# Mutational analysis of a minibinder against a putative peptidase M15

The target is a putative peptidase M15 from Termititenax.

Target sequence: MGSLSEHFDNAMFACKCGKCRQELKVSLTLVGILEDVVAKFNQPLIIRRGFVCDQIELEEPGPKRNYHGIGKAVDFAPQDAQLLPEIFRYLETFPEISGLGYDPDSGYIHVDLREKEPVKWIYQRNLEKELTAELRAHYGLGADVAADRCRKSVSLEMPLEVKLEG

Starting minibinder: QKFFLRFFFRLYRIAKRKIPKKDLKNFEDQFYDFYIFYRYKKENNTEYEKDKELIKFFIKLFQELFEKFGFTLKFN

A model of the two together, with the target as the first chain:
């Protein structure tokens, strides 16, 4: 048991600036999603980027910290990079994920919980691009997947099953 | 035993999508309190018999939390 969940510690999501004293922020929704990925694929995940403090935006030119600055985004990689396409496809089934980015060159996936229309994208040579059907085919990502938004029951590998009514 | 935390997380995610926006922060805060209490008790419990009773207690507490927000949990 890690300090945050079964497989994750608070430190894994900490800002990498080395200077901030802000309290760590990470959404329990993200932690739960990541734990589901670990359980599904039975392997460790490496958190490439979690919480990003205010000081990063002030000191470095480049992309703003956006949802990383409020603990609603994470960039991560599987230990086995060959699983990256399958993990991406699995994450496409999660209705809670509204930002989903794929970087096959750098070997990571971006997940965020934005309160806007869902978007999916891909990076090629560090350039953000629309995730077209052609690019999906090229990278083995299969057809676009509609997330399940009306799930009423949860079936887990547990001694009991639970249905949510309301 | 580690199954229960993932189980609670999954139900939390499903319920959050159905909570009216005006009630969402209150739901998130109460789930966080539940989560912290669960972690504390599980990390400090070393006895098997007490662990089973603790799990029953947390399942009931989780049901009560959800009922406050209009959900009914049915266990098979």
């Amino acid at each position: 048991m890690g300090s945050l969940s079964e497989h994750f510690d608070n430190a894994m999501f900490a800002c990498k600036c080395g200077k901030c004293r802000q309290e760590l922020k990470v959404s329990l929704t993200l932690v739960g999603i990541l734990e589901d990925v670990v359980a599904k694929f039975n392997q460790p995940l490496i958190i490439r980027r979690g919480f990003v403090c205010d000081q990063i935006e002030l000191e470095e030119p480049g992309p703003k910290r956006n949802y990383h600055g409020i603990g609603k985004a994470v960039d991560f990689a599987p230990q086995d990079a060959q699983l990256l396409p399958e993990i991406f496809r699995y994450l496409e089934t999660f209705p809670e994920i509204s930002g989903l980015g794929y970087d096959p060159d750098s070997g990571y996936i971006h997940v965020d919980l934005r309160e806007k229309e869902p978007v999916k994208w891909i990076y090629q040579r560090n350039l953000e691009k629309e995730l077209t059907a052609e690019l999906r085919a090229h990278y083995g990502l299969g057809a676009d997947v509609a997330a399940d938004r009306c799930r009423k029951s949860v079936s887990l590998e547990m001694p009991l099953e639970v249905k949510l009514e309301g | 035993q580690k199954f229960f935390l993932r189980f609670f997380f999954r139900l939390y995610r499903i319920a959050k999508r159905k909570i009216p926006k005006k009630d969402l922060k209150n739901f998130e805060d109460q789930f966080y309190d539940f989560y912290i209490f669960y972690r504390y008790k599980k990390e400090n419990n070393t006895e098997y018999e007490k662990d089973k009773e603790l799990i029953k207690f947390f399942i009931k507490l989780f049901q009560e939390l959800f009922e406050k927000f209009g959900f009914t949990l049915k266990f098979n």

Every structure and every effect on binding described here is a computational prediction, not a measurement.

1. The binder mutations K2->P, R17->K, E47->D and F75->L together are predicted to impair binding severely. In the starting design, K2 lies against target E6, R17 contacts target P95 and E96 and hydrogen-bonds to the R149 backbone, and F75 covers target L160 and V162. E47 has no consistent partner. The mutant cannot be placed reliably on the target, and the cause cannot be assigned to one mutation.

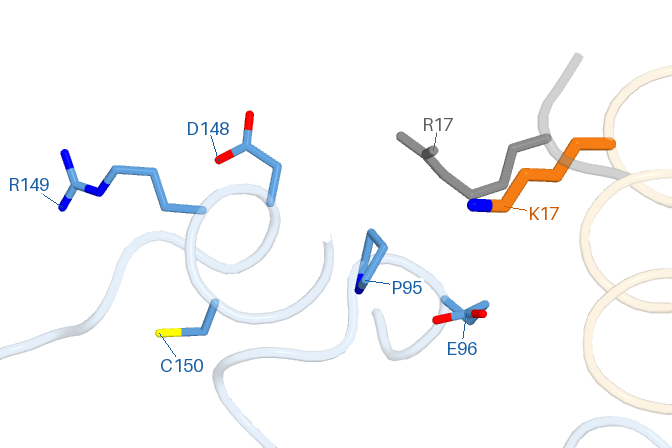
R17->K near target P95, E96 and R149, with the old side chain in gray, the new one in orange and target residues in blue. Dashes in these pictures mark polar contacts in a single prediction; some don't hold up in repeat predictions, and the text doesn't count them.

2. Combining Y35->K, G70->A and F71->Y is also predicted to be highly damaging. Binder Y35, in the second helix, hydrogen-bonds to the backbone of target L4 and rests on L4 and L28. F71 meets target L164 and G166, while G70 is peripheral. No dependable pose remains, possibly because a charged lysine is a poor substitute for a ring between leucines.

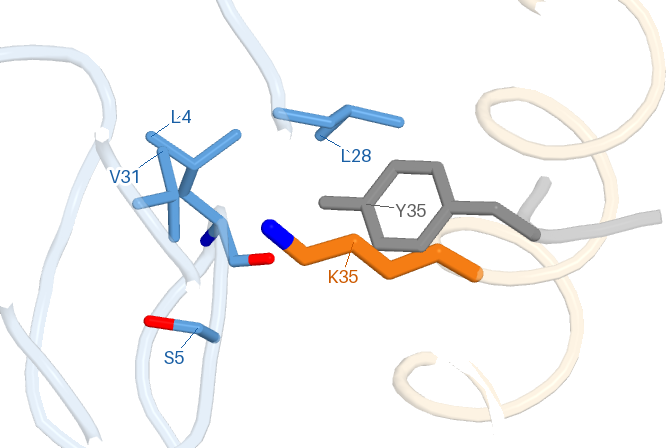
Y35->K near target L4, S5, L28 and V31, with the mutant overlaid on the earlier pose.

3. With K18->I, L73->Q and K74->R, the mutant ranks level with the incumbent, still the starting design, and is not kept. Binder I18 exchanges a like-charge approach to target K152 for nonpolar contact with L156. However, the pose shifts, and binder positions 73 and 74 lose their hold on the target's V162 to E165 stretch, including a backbone hydrogen bond and a salt bridge. Gains and losses may cancel.

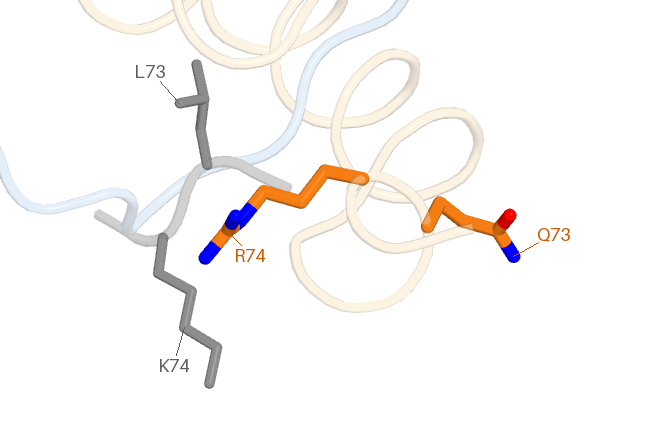
K74->R and L73->Q, with the old binder overlaid on the new pose and no target residue close enough to draw.

4. F9->L alone is predicted to improve binding, and this mutant becomes the incumbent. In the binder's first helix, F9 sits against target L28, V31 and G32; leucine retains L28 and G32. Binder Y12 now reaches target L28, R13 reaches G32 and Y32 reaches K25, although the binder's strand loses some contacts. The smaller side chain plausibly lets the two helical surfaces settle closer together.

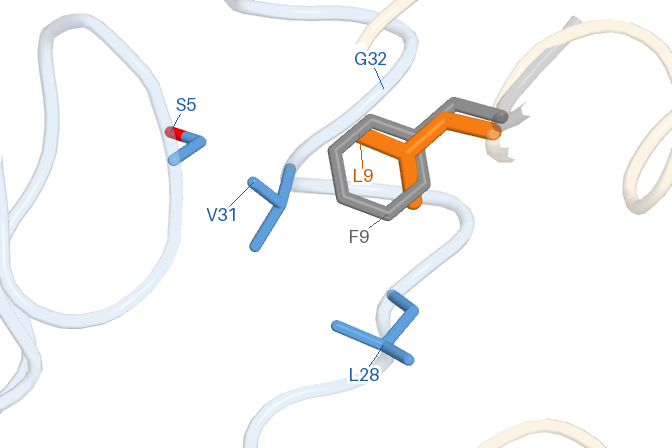
F9->L beside target S5, L28, V31 and G32.

5. F3->D ranks lower than the incumbent and is discarded. Neither side chain at this binder loop position touches the target consistently, so local contacts do not explain the result. The pose moves, adding a salt bridge from binder R6 to target D36 but removing the hydrogen bond from binder K16 to target T29.

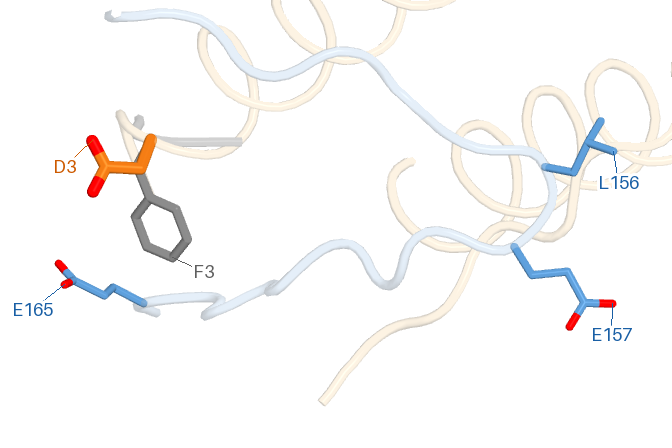
F3->D with target L156, E157 and E165.

6. The set R10->K, I14->E and F31->L is expected to reduce affinity sharply. In the incumbent, binder R10 pairs with target D36 and F31 lies on target L28. I14 has no persistent contact there, but meets target L164 in the starting design. The mutant has no reliable pose; a carboxylate facing this nonpolar surface is one possible cause.

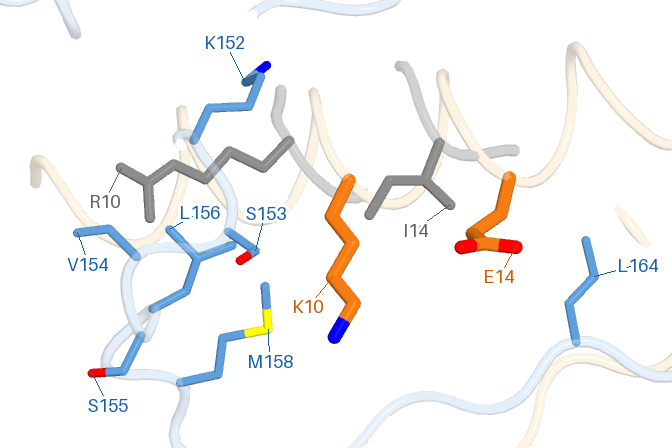
R10->K and I14->E near target K152, V154, L156 and L164.

7. E43->K is predicted to be tolerated without benefit, leaving the incumbent in place. At the far end of the binder's second helix, glutamate only grazes target G2 and lysine has no regular partner. Charge appears to matter little here.

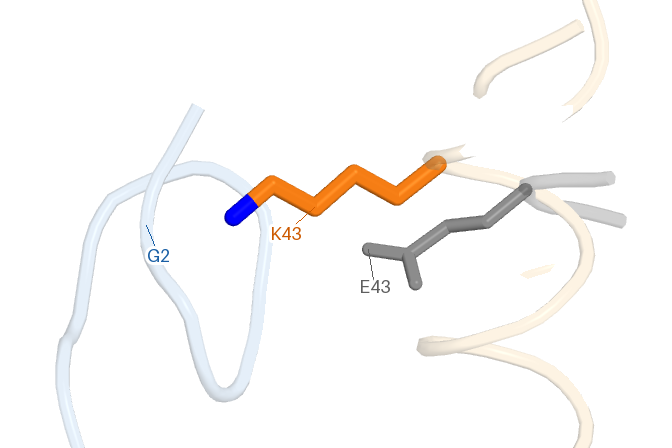
E43->K beside target G2.

8. Introducing Y12->H, Y35->V and K74->Y is predicted to destabilize the complex greatly. Both original binder tyrosines contact target L28, and Y35 also binds the L4 backbone, which valine's side chain cannot do. K74 pairs with target K163 through its main chain. The mutant lacks a credible pose. As in mutant 2, losing Y35 is a suspect, though it is not isolated.

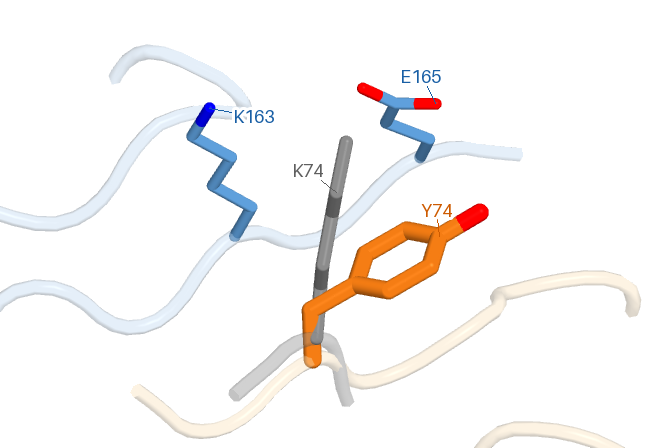
K74->Y beside target K163 and E165.

9. G70->S leaves the ranking essentially unchanged and is not adopted. Neither residue in this binder loop engages the target steadily. The pose shifts, and contacts with target E35, E96 and V162 lapse at no evident cost.

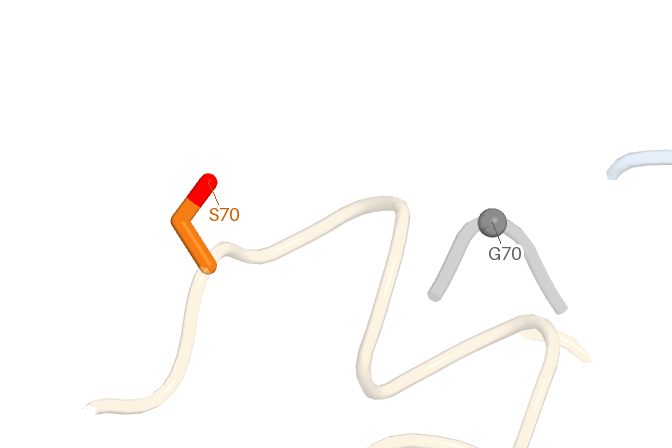
G70->S, with the old binder overlaid on the new pose and no target residue close enough to draw.

10. The single mutation A15->R is predicted to be severely damaging. Binder A15, in the first helix, has no sustained target contact, yet the mutant cannot be positioned with confidence. Lost contacts therefore offer no explanation. A long, charged side chain may crowd the binder's own core or the space near target L164.

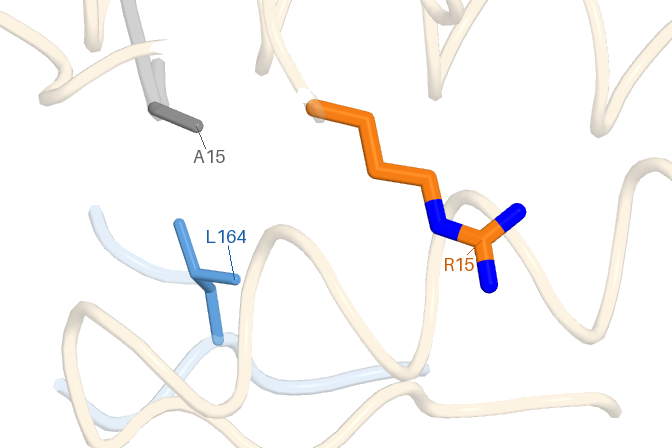
A15->R near target L164, with the mutant overlaid on the earlier pose.

11. The mutant carrying F3->Q, L11->N and F31->E ranks far lower. Binder F3 has no stable partner in the incumbent, L11 brushes target V162 and F31 rests on target L28. No trustworthy pose emerges. Polar groups at 11 and 31 probably suit these hydrophobic surroundings poorly, but their effects cannot be separated.

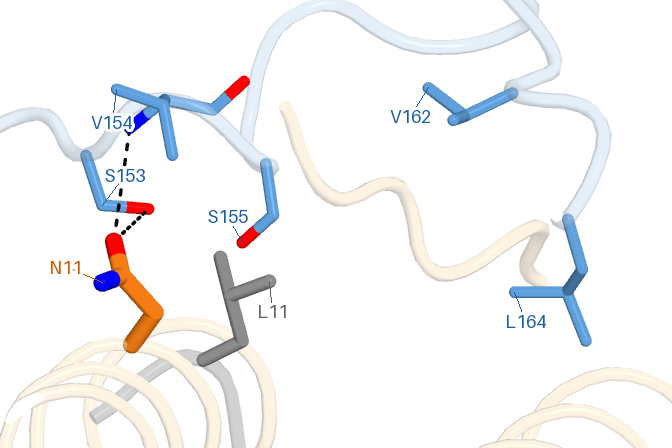
L11->N among target S153, V154, S155, V162 and L164.

12. Together, R17->M, Y32->R, N44->K and L73->M are expected to enhance affinity, giving a new incumbent. Binder M17 keeps the contact with target P95 without carrying a charge. R32 gives up target K25, retains L28 and adds a hydrogen bond to the V26 backbone. M73 packs against target V162, whereas leucine only skimmed L164, and K44 makes no steady contact. Added hydrogen bonding and nonpolar packing could both contribute.

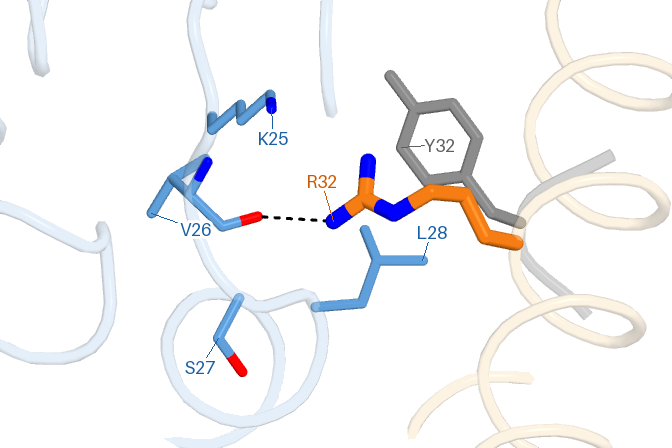
Y32->R beside target K25, V26, S27 and L28.

13. K2->F, F3->L, M17->I and E43->K are jointly predicted to impair binding markedly. Binder F2 adds target M1 to its E6 contact, L3 loses target E157, I17 stays on target P95 and K43 has no regular partner. The pose shifts, drawing binder F4 and F7 onto target P159 while F7 leaves V154 and V162. That rearrangement may outweigh the new packing.

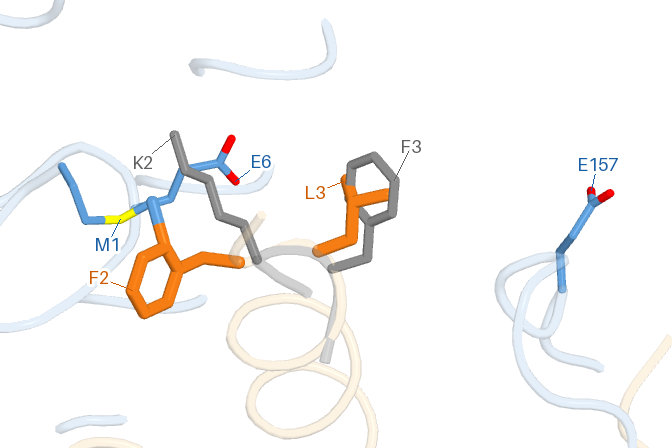
K2->F and F3->L with target M1, E6 and E157.

14. The combination F4->Y, R39->V and E43->K ranks higher and replaces the incumbent. Binder Y4 lightly touches target P159 and L160, and K43 grazes target M1 to S3. V39 keeps contact with target L4 but forfeits arginine's hydrogen bonds to the G2 and S3 backbone, which thus seem dispensable. Binder L9 gains target V31, and N76 a hydrogen bond to target E161. E43->K was neutral alone in mutant 7, hinting that the other mutations matter more.

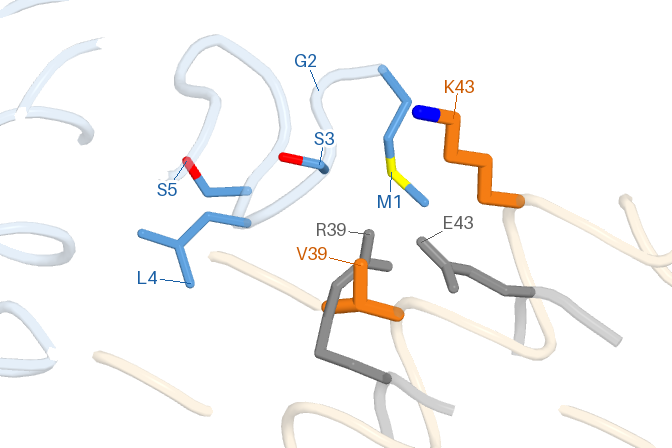
R39->V and E43->K along target M1 to S5.

15. L11->I, F75->V and N76->Y are predicted to be tolerated, with no net gain, and are not retained. Binder position 11 moves from target V162 to M158, while V75 takes up V162. Y76 still lies against target E161 but lacks asparagine's hydrogen bond, and binder F71 leaves target L164. Nonpolar contact appears to be redistributed rather than increased.

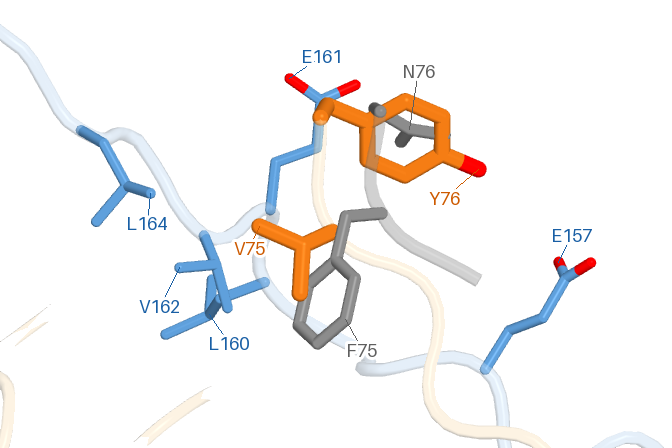
N76->Y and F75->V near target L160, E161, V162 and L164.

16. F3->D, Y12->F and Y48->P together are predicted to stabilize the complex and are carried forward. Binder F12 stays on target L28, suggesting that the hydroxyl is unnecessary. D3 just reaches target L156, and P48, in the third helix, has no steady target contact. Binder F7 gains target L156, and R13 hydrogen-bonds to the target G32 backbone. F3->D ranked lower alone in mutant 5, so either its effect depends on context or the other mutations compensate.

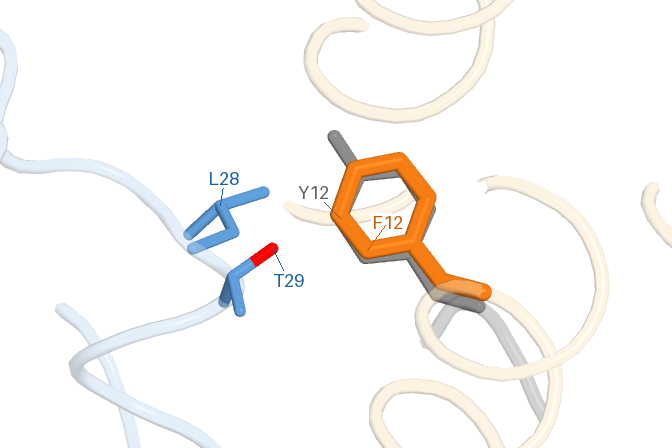
Y12->F beside target L28 and T29.

The best design is mutant 16, which ranks far higher than the start and has a confidently predicted interface. It carries F3->D, F4->Y, F9->L, Y12->F, R17->M, Y32->R, R39->V, E43->K, N44->K, Y48->P and L73->M.

Final minibinder: QKDYLRFFLRLFRIAKMKIPKKDLKNFEDQFRDFYIFYVYKKKKNTEPEKDKELIKFFIKLFQELFEKFGFTMKFN

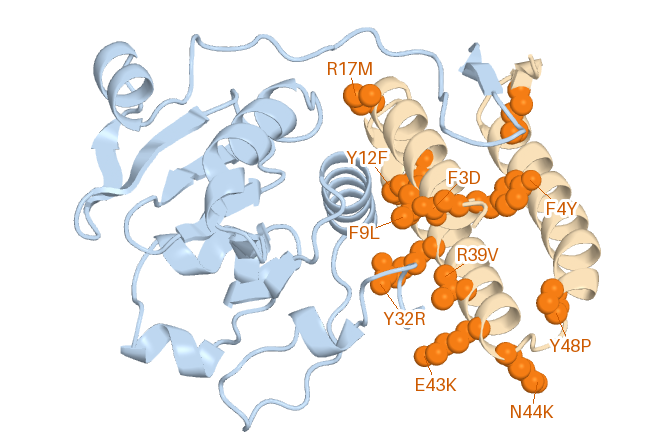
The whole final complex, with the target in pale blue, the binder in pale orange and side chains that differ from the start as orange spheres.

The predictions favor a binder that covers two hydrophobic regions of this target. Around target L4, L28, V31 and G32, they favor leucine over phenylalanine at binder position 9, aromatic rings at 12 and 31, and Y35 and R32 hydrogen-bonding to the target backbone. From target V154 to L164, they favor nonpolar side chains at binder positions 7, 11, 14, 71, 73 and 75. The final model also pairs the backbone of binder T72, K74 and N76 with target E165, K163 and E161, although mutant 3 loses part of this pairing without penalty. Between the two regions, binder R6, R10 and R13 meet acidic target D36, with R13 also reaching E96.

The clearest change to avoid is arginine at binder position 15. Replacing F31 or Y35, or placing polar side chains at 11 or 14, also accompanies large predicted losses, though only in combination with other mutations.